The binder, an antibody Fv, covered a surface of Liberibacter africanus methionyl-tRNA formyltransferase built mostly from loops, where hydrophobic side chains lay among charged residues and exposed backbone.

Target sequence: MEMAIAEKIAKDETRVDFFQSAENVHNHIRALSPFPGAWLEMMIGSKCERVKLLESQLVDGVGMPGEIIDKNFTIACSHGAVCIMRLQRAGGKALNIEDLILGSSIIVGCIVG

Starting binder: VH: QVQLVQSGAEVKKPGSSVKVSCKASGGTFSNQAISWVRQAPGQGLEWMGWIIPINGKTNYAQKFQGRVIITADESSNTAYMELNSLKSEDTAVYYCAKRGGYSYRNGVEIGPSNSMIWGQGTMVTVSS VL: DIVLTQTPLSLPVSLGDQASISCRSSQSLLDKNGNAEYHWYLQKPGQSPKLLIYKDSNLDSGVPDRFSGSGSGTDFTLKISRVEAEDLGVYFCSQLVNGGVYTFGAGTKLELK

Co-folded model of the target and the binder:
Amino acid sequence: MEMAIAEKIAKDETRVDFFQSAENVHNHIRALSPFPGAWLEMMIGSKCERVKLLESQLVDGVGMPGEIIDKNFTIACSHGAVCIMRLQRAGGKALNIEDLILGSSIIVGCIVG
Amino acid sequence: QVQLVQSGAEVKKPGSSVKVSCKASGGTFSNQAISWVRQAPGQGLEWMGWIIPINGKTNYAQKFQGRVIITADESSNTAYMELNSLKSEDTAVYYCAKRGGYSYRNGVEIGPSNSMIWGQGTMVTVSS
Amino acid sequence: DIVLTQTPLSLPVSLGDQASISCRSSQSLLDKNGNAEYHWYLQKPGQSPKLLIYKDSNLDSGVPDRFSGSGSGTDFTLKISRVEAEDLGVYFCSQLVNGGVYTFGAGTKLELK
Repeated sequence: MEMAIAEKIAKDETRVDFFQSAENVHNHIRALSPFPGAWLEMMIGSKCERVKLLESQLVDGVGMPGEIIDKNFTIACSHGAVCIMRLQRAGGKALNIEDLILGSSIIVGCIVG
Repeated sequence: QVQLVQSGAEVKKPGSSVKVSCKASGGTFSNQAISWVRQAPGQGLEWMGWIIPINGKTNYAQKFQGRVIITADESSNTAYMELNSLKSEDTAVYYCAKRGGYSYRNGVEIGPSNSMIWGQGTMVTVSS
Repeated sequence: DIVLTQTPLSLPVSLGDQASISCRSSQSLLDKNGNAEYHWYLQKPGQSPKLLIYKDSNLDSGVPDRFSGSGSGTDFTLKISRVEAEDLGVYFCSQLVNGGVYTFGAGTKLELK
């Protein structure tokens, strides 16, 4: 009973918060991958979608926290940035970022979170 | 192309407040940050802060912390900057600005932009 | 805090002269591609600043190629190979730093002798 309660993770606790360091964001993504999955909302094409982030890499970069800062799906944090390597759209299979970019538009300059 | 249209010039007395509006025309800014920058007569540019309208989060320059309130109304595509406890030193042109955004789709890059798209400016004069 | 030191503050020229304006940052910030987040703006009297150069050396659309930007680390330079009347005004350097903060140099007034 208490073990089941301890394993229950509130949905808002798994959402990515980019108002922290890139290292903390990276660790959040790693700790929750592949299940239950760190998630964010973002525009893909003309639609706002919930997306799980499965794999990331620490990189140098600056921007607004949560901002997509280049075409390779690099997202700025309060300090540094994370480059998303693998993700999963709602109802879809896990994809490498290269495969998503080929099939969909990503708006550089957009804030995600 | 998105244009930022600001409210008109204002004359204020010391100790009062001013609220300047900044409306997006030809688009939206709910998914991008809106920054406020001022310029006193004959002086340089001074960053005041920004807001991310989609989540309401803000970041203020230390100099203005406690005096500035930046807000946004997504339904009207309008951001606001309120500066309280005005002094003569606050006489300036106040600009809103947003970061330009580009898309990448199917091998076609419309380029990222790290530049600002600027409003026309709002002159605020503080005099007794 | 990051400080941009811009020199000279005033640059008197004759039309046709070469002009050079320097900007030095108290801190070097590079993205994962080695690009600094330095930008150059021109502000003419009664107008908003206009972007000239972004990310060190990239000319904005419609900017003549007599403008160039260069630099490395903390030292950045804007050059005009042959000054024209429409080039007169105040030039600002700007740097984007962590947390999406913009910092501006004090400006350089390019004016006729």

Structures and mutation effects came from computational prediction, and none was measured. Numbering ran sequentially along each chain rather than by an antibody scheme. Binder residues are labelled heavy-chain or light-chain, and "the parent" means the best design at the time.

## Trial 1

Mutant: light-chain p.Asn98Asp and p.Gly100Arg; predicted classification: affinity-reducing. In CDR-L3, the aspartate lost the asparagine's contacts with target His79 and Gly80. The arginine traded a backbone hydrogen bond to target Gly63 for packing against Pro65 and Ser78, and the binder shifted.

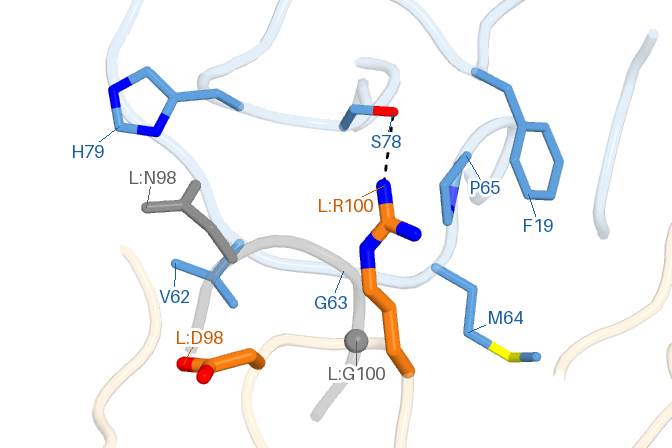
Light-chain p.Asn98Asp and p.Gly100Arg near target Gly63, Pro65 and His79, with old side chains gray, new ones orange and target residues blue. Each close-up shows one of several predicted models, with close polar atoms joined by dashes; the discussion ignores those that don't recur across predictions.

## Trial 2

Introducing heavy-chain p.Gln32Lys and p.Asn106Asp with light-chain p.Asn98Gly and p.Gly100Leu sharply lowered predicted affinity. The lysine reached target Cys110 and the leucine Pro65, but the binder shifted. CDR-L3 again lost its hydrogen bonds to target Gly63 and Gly80, suggesting that they helped position it.

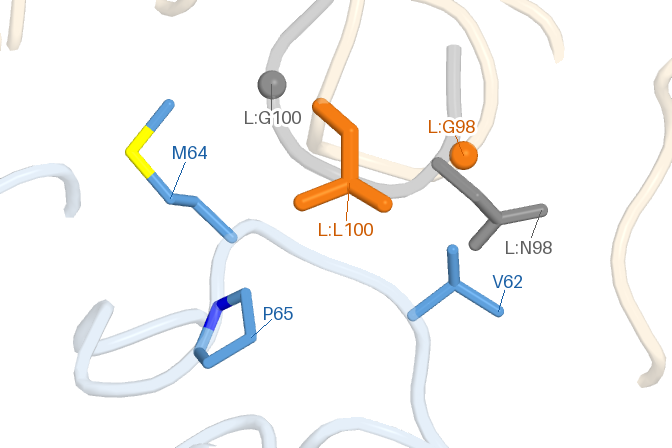
Light-chain p.Asn98Gly and p.Gly100Leu near target Val62, Met64 and Pro65, with the parent overlaid on the new pose.

## Trial 3

Heavy-chain p.Lys57Arg and p.Asn106Gly seemed to leave predicted affinity higher. The CDR-H2 arginine preserved the salt bridge to target Asp17 and contact with Phe19. In CDR-H3, glycine made a new backbone hydrogen bond to target Ile101, perhaps because its flexibility let the loop approach. Both mutations were carried forward.

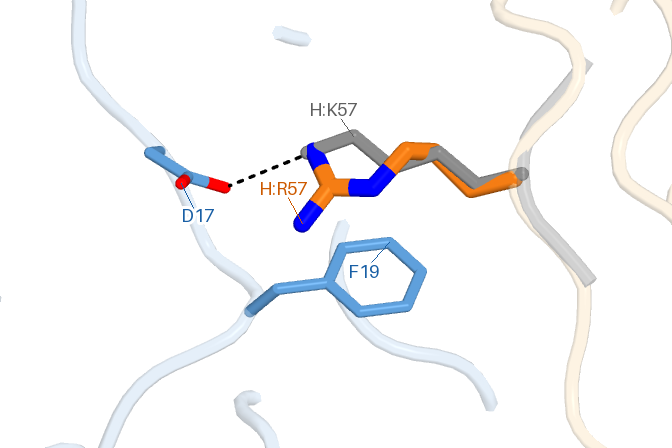
Heavy-chain p.Lys57Arg beside target Asp17 and Phe19.

## Trial 4

Heavy-chain p.Tyr102Asn and p.Ser103Phe with light-chain p.Asp31Thr and p.Asn98Gln had a roughly neutral influence on modelled binding. The phenylalanine lay against target Ile107, while the glutamine, still an amide, kept the bond to target Gly80. The backbone bond to target Val108 also survived. Extra contacts brought no clear gain, so the parent stayed.

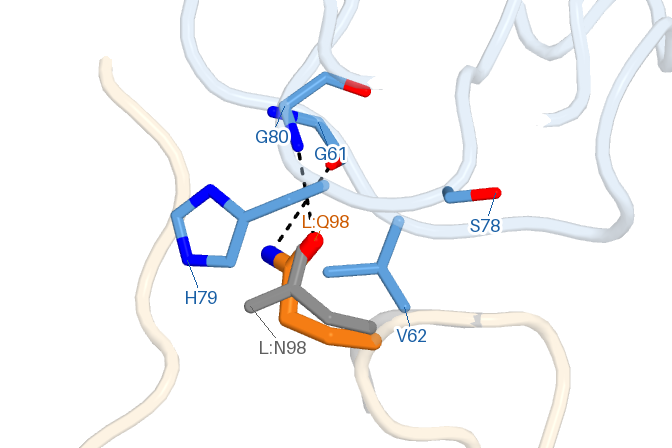
Light-chain p.Asn98Gln among target Gly61, Val62, His79 and Gly80.

## Trial 5

With heavy-chain p.Tyr102Ile and light-chain p.Asp31Ile and p.Asn35Gln, predicted binding improved. Heavy-chain Ile102 retained the backbone bond to target Val108. In CDR-L1, the longer glutamine reached target Asp60 with a hydrogen bond, and removing the nearby aspartate may have eased repulsion. Heavy-chain Gly107 gained a bond to target Lys71, although light-chain Lys32 lost its salt bridge to target Asp70. This became the parent.

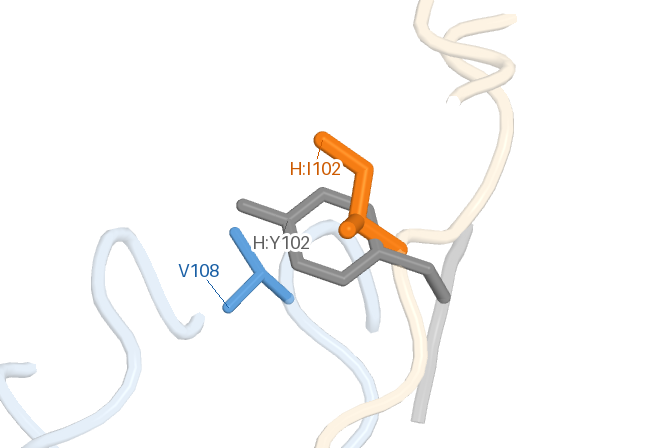
Heavy-chain p.Tyr102Ile beside target Val108.

## Trial 6

Mutant: heavy-chain p.Arg99Met, p.Ile102Leu and p.Tyr104Trp with light-chain p.Leu96Tyr; predicted classification: strongly affinity-reducing. The binder could not be placed reliably, so its contacts were unknown. Methionine could not have kept the arginine's salt bridge to target Glu67, which was one possible cause.

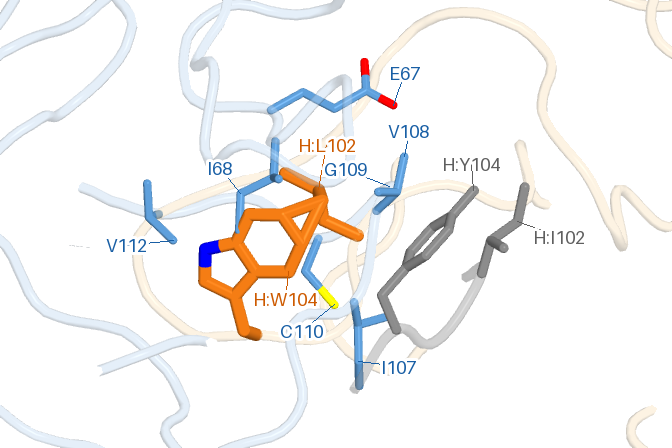
Heavy-chain p.Tyr104Trp and p.Ile102Leu, superimposed on the parent's pose near target Glu67, Ile107 and Val108.

## Trial 7

Introducing heavy-chain p.Asn31Arg, p.Gln32Asn and p.Asn55Tyr kept predicted affinity about level. The arginine reached target Glu41 and Met43, the asparagine bonded to target Gly109, and the tyrosine covered target Phe19 and Ile111. Losses may have offset this: heavy-chain Trp50 left target Phe19, and light-chain Gly100 lost its bond to target Gly63. The parent was retained.

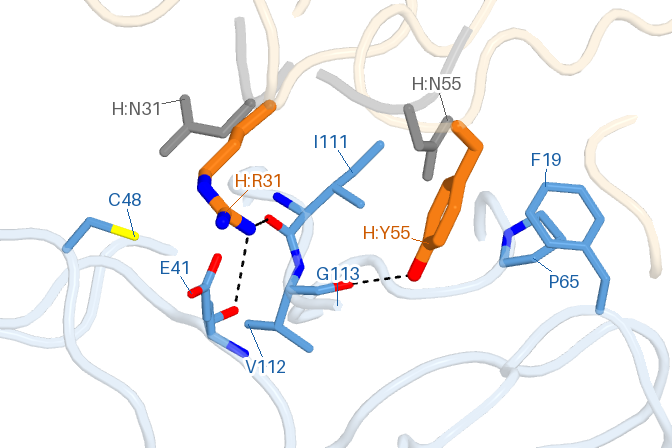
Heavy-chain p.Asn31Arg and p.Asn55Tyr near target Phe19, Glu41 and Ile111.

## Trial 8

Heavy-chain p.Arg57Tyr, p.Gly101Gln and p.Gly106Ser with light-chain p.Ala36Leu appeared to leave computed affinity far lower. The tyrosine touched target Asp17 without a salt bridge, and the serine lost the backbone bond to target Ile101. Neither the glutamine nor the leucine found a lasting partner. Replacing two glycines may have restricted CDR-H3.

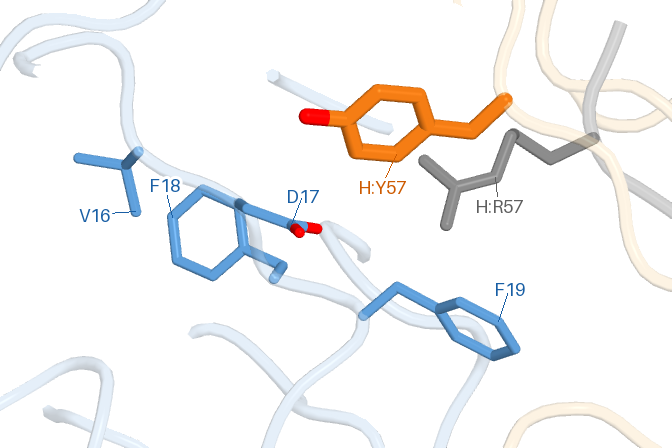
Heavy-chain p.Arg57Tyr beside target Asp17 and Phe19.

## Trial 9

Heavy-chain p.Ala33Tyr, p.Ser35Val and p.Tyr104Trp with light-chain p.Asn98Val strongly disfavored predicted binding. The new tyrosine added contacts with target Pro65 and Ile111, but the binder shifted. The tryptophan lost target Lys71 and the backbone bond to Ile106, while light-chain Val98, lacking an amide, released target His79 and Gly80.

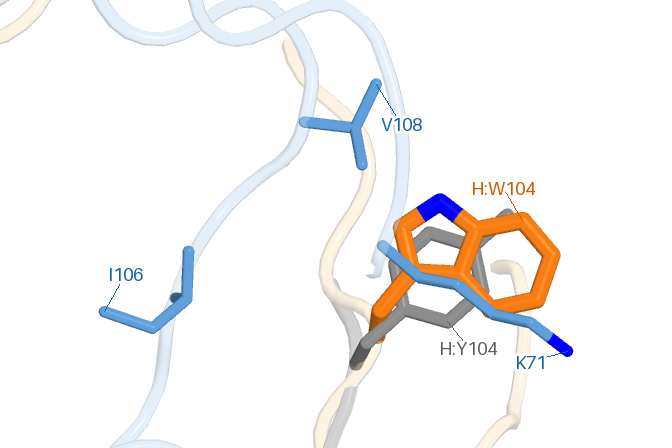
Heavy-chain p.Tyr104Trp near target Lys71, Ile106 and Val108.

## Trial 10

With heavy-chain p.Ala33Gln and p.Gly107Leu and light-chain p.Tyr102Phe, modelled binding weakened greatly. The glutamine and phenylalanine both gave up packing against target Met64, and the leucine lost the bond to target Lys71. The binder sat differently, possibly because larger residues did not fit where alanine and glycine had been.

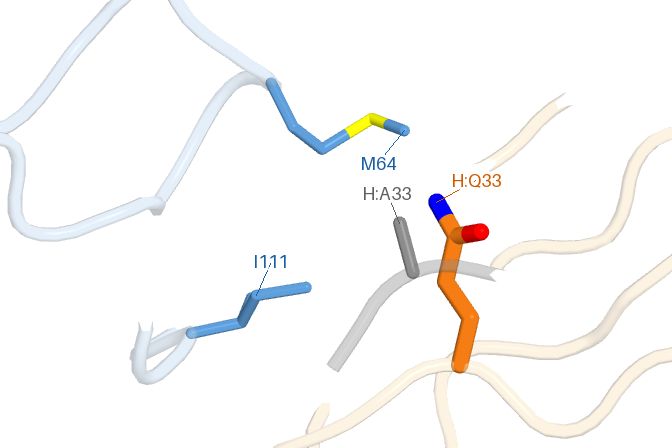
Heavy-chain p.Ala33Gln near target Met64 and Ile111.

## Trial 11

Mutant: heavy-chain p.Asn55Ser, p.Gly101Ala and p.Tyr104Phe; predicted classification: affinity-reducing. The serine met target Gly113, but the binder moved and CDR-H3 lost hydrogen bonds to target Lys71, Ile101, Ile106 and Val108. Either the added methyl or the missing hydroxyl could have unsettled the loop.

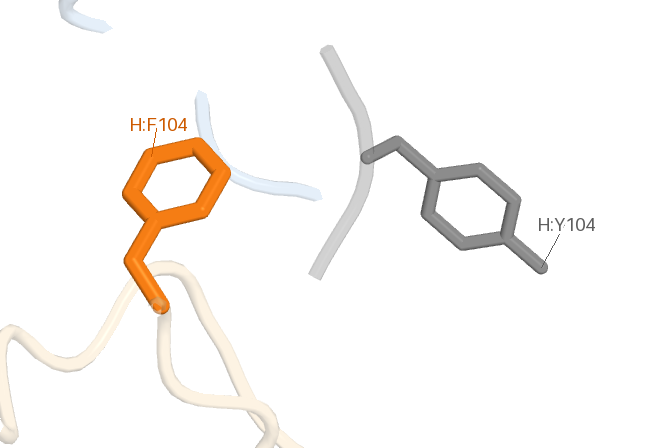
Heavy-chain p.Tyr104Phe, with the parent overlaid on the new pose and no target residue near enough to draw.

## Trial 12

Introducing heavy-chain p.Ile52Leu and p.Gly106Pro lowered predicted affinity. The leucine added contact with target Met64. Proline, which has no backbone NH and restricts the chain, rested against target Ile101 and Leu102, but the hydrogen bonds to target Ile101 and Lys71 disappeared. Added packing apparently did not compensate.

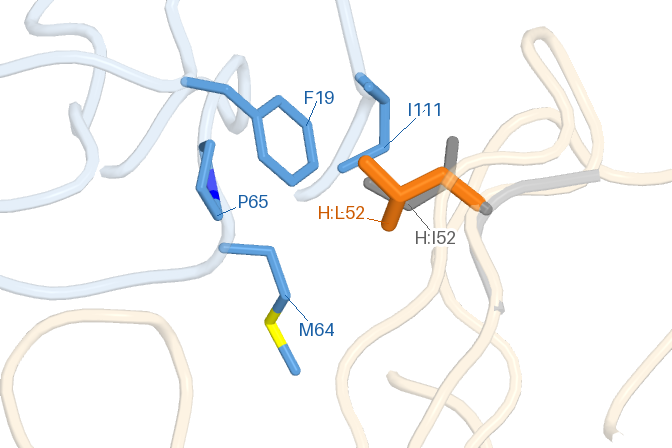
Heavy-chain p.Ile52Leu among target Phe19, Met64 and Ile111.

## Trial 13

Heavy-chain p.Asn31Arg, p.Ala33Gly, p.Ile34Tyr and p.Asn55Tyr seemed to leave predicted affinity higher. The long CDR-H1 arginine formed a salt bridge with target Glu41 and lay against Met43, despite the like charge of target Arg15 nearby. Heavy-chain Tyr55 covered target Phe19 and Ile111 and bonded to the Val112 backbone. Heavy-chain Ile52 exchanged target Phe19 for Met64, perhaps using room freed by the glycine, and heavy-chain Arg57 lost its salt bridge.

Heavy-chain Arg31 and Tyr55 had also appeared in the neutral trial 7, so context seemed to matter, although heavy-chain Gly33 and Tyr34 only grazed the target. All four mutations were carried forward.

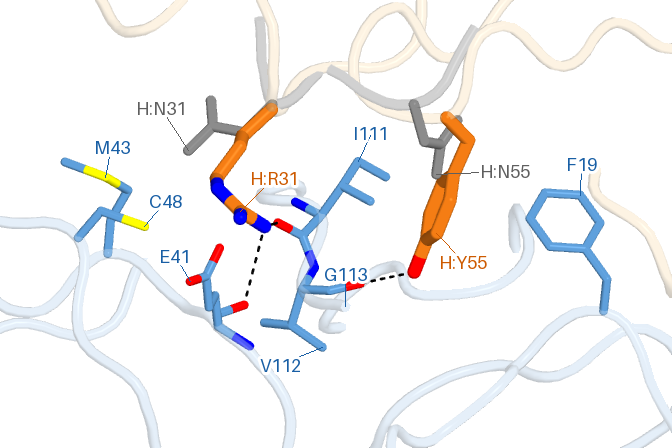
Heavy-chain p.Asn31Arg and p.Asn55Tyr near target Phe19, Glu41, Met43 and Ile111.

## Trial 14

Heavy-chain p.Arg57Ser and p.Gly100Asp had an essentially neutral influence on predicted binding. The serine still touched target Phe19, and the aspartate made no stable contact. With its salt bridge already gone, the arginine appeared dispensable. The parent stayed.

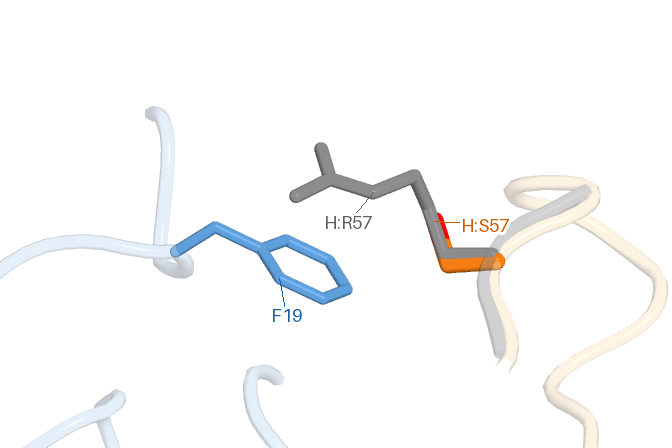
Heavy-chain p.Arg57Ser beside target Phe19.

## Trial 15

With heavy-chain p.Arg31Asn and p.Arg99Tyr and light-chain p.Val97Leu and p.Asn98Tyr, predicted binding weakened. Removing the arginines eliminated the salt bridges to target Glu41 and Glu67, and light-chain Tyr98 bonded to target Asp60 instead of Gly80. Both tyrosines packed against the target, but apparently could not replace the charge pairs.

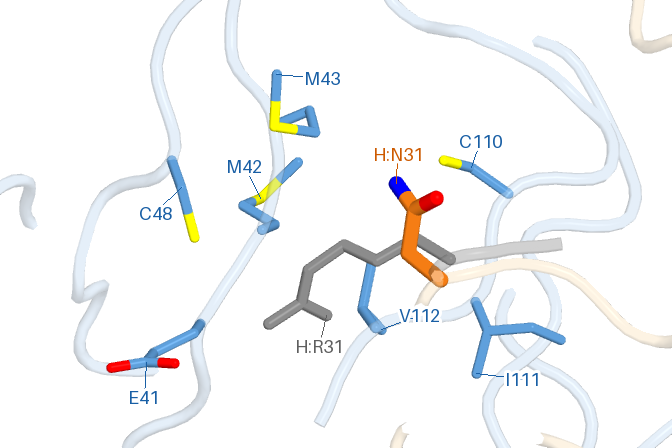
Heavy-chain p.Arg31Asn near target Glu41, Met43 and Ile111.

## Trial 16

Mutant: heavy-chain p.Gln32Tyr and light-chain p.Ala36Phe; predicted classification: about affinity-neutral. The tyrosine settled against target Gly109 and Cys110, whereas the phenylalanine found no lasting partner. Aromatic bulk offered no evident benefit here, and neither mutation was kept.

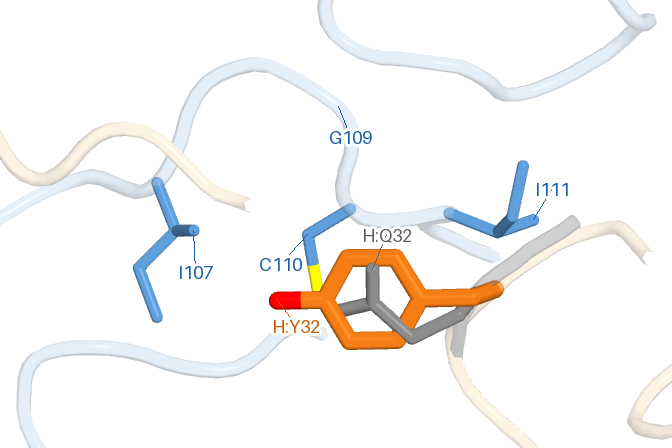
Heavy-chain p.Gln32Tyr beside target Gly109 and Cys110.

## Trial 17

Introducing heavy-chain p.Gly33Tyr with light-chain p.Glu37His and p.Leu96Asp lowered predicted affinity. The tyrosine packed against target Met64 and Ile111, but heavy-chain Trp50 lost target Pro65. The histidine maintained contact with target Val62, while the aspartate, probably ill suited to that hydrophobic residue, scarcely reached it. Light-chain Asn98 also released target His79 and Gly80.

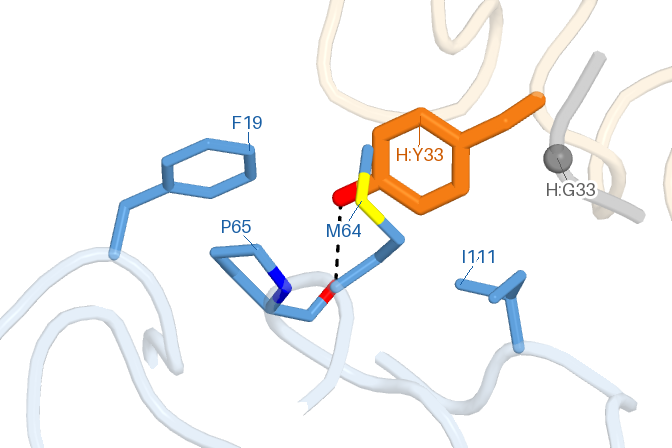
Heavy-chain p.Gly33Tyr near target Met64, Pro65 and Ile111.

## The resulting design

The trial 13 design was the best overall, with a confidently modelled interface and much better predicted binding than the start. It combined heavy-chain p.Asn31Arg, p.Ala33Gly, p.Ile34Tyr, p.Asn55Tyr, p.Lys57Arg, p.Tyr102Ile and p.Asn106Gly with light-chain p.Asp31Ile and p.Asn35Gln.

Final binder: VH: QVQLVQSGAEVKKPGSSVKVSCKASGGTFSRQGYSWVRQAPGQGLEWMGWIIPIYGRTNYAQKFQGRVIITADESSNTAYMELNSLKSEDTAVYYCAKRGGISYRGGVEIGPSNSMIWGQGTMVTVSS VL: DIVLTQTPLSLPVSLGDQASISCRSSQSLLIKNGQAEYHWYLQKPGQSPKLLIYKDSNLDSGVPDRFSGSGSGTDFTLKISRVEAEDLGVYFCSQLVNGGVYTFGAGTKLELK

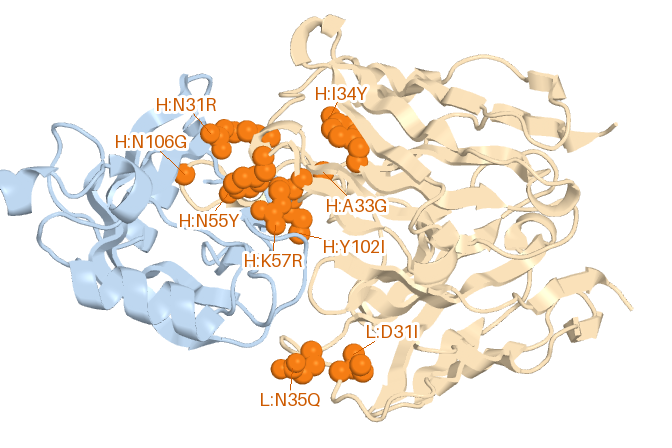
The final complex, with the target pale blue, the binder pale orange and side chains differing from the start as orange spheres.

## What the predictions favored

Because mutations always came in groups, preferences at single positions remained inferences. The predictions favored arginines at heavy-chain 31 and 99, facing target Glu41 and Glu67. They favored aromatic or aliphatic side chains over the hydrophobic patches: heavy-chain Trp50, Ile52 and Tyr55 across target Phe19, Met64, Pro65 and Ile111, and light-chain Leu96 on target Val62.

Backbone hydrogen bonds carried much of the rest. These were best served by tyrosine at heavy-chain 104, glycines at heavy-chain 106 and 107 and light-chain 99 and 100, and an amide at light-chain 98. Heavy-chain 32, 57 and 102 tolerated some variety.

The predictions disfavored combinations that put bulk at heavy-chain 33, replaced heavy-chain Gly101, Tyr104, Gly106 or Gly107, enlarged light-chain Gly100, removed heavy-chain Arg99 or placed a charge at light-chain 96. New packing generally did not make up for losing the backbone bonds that seated CDR-H3 and CDR-L3.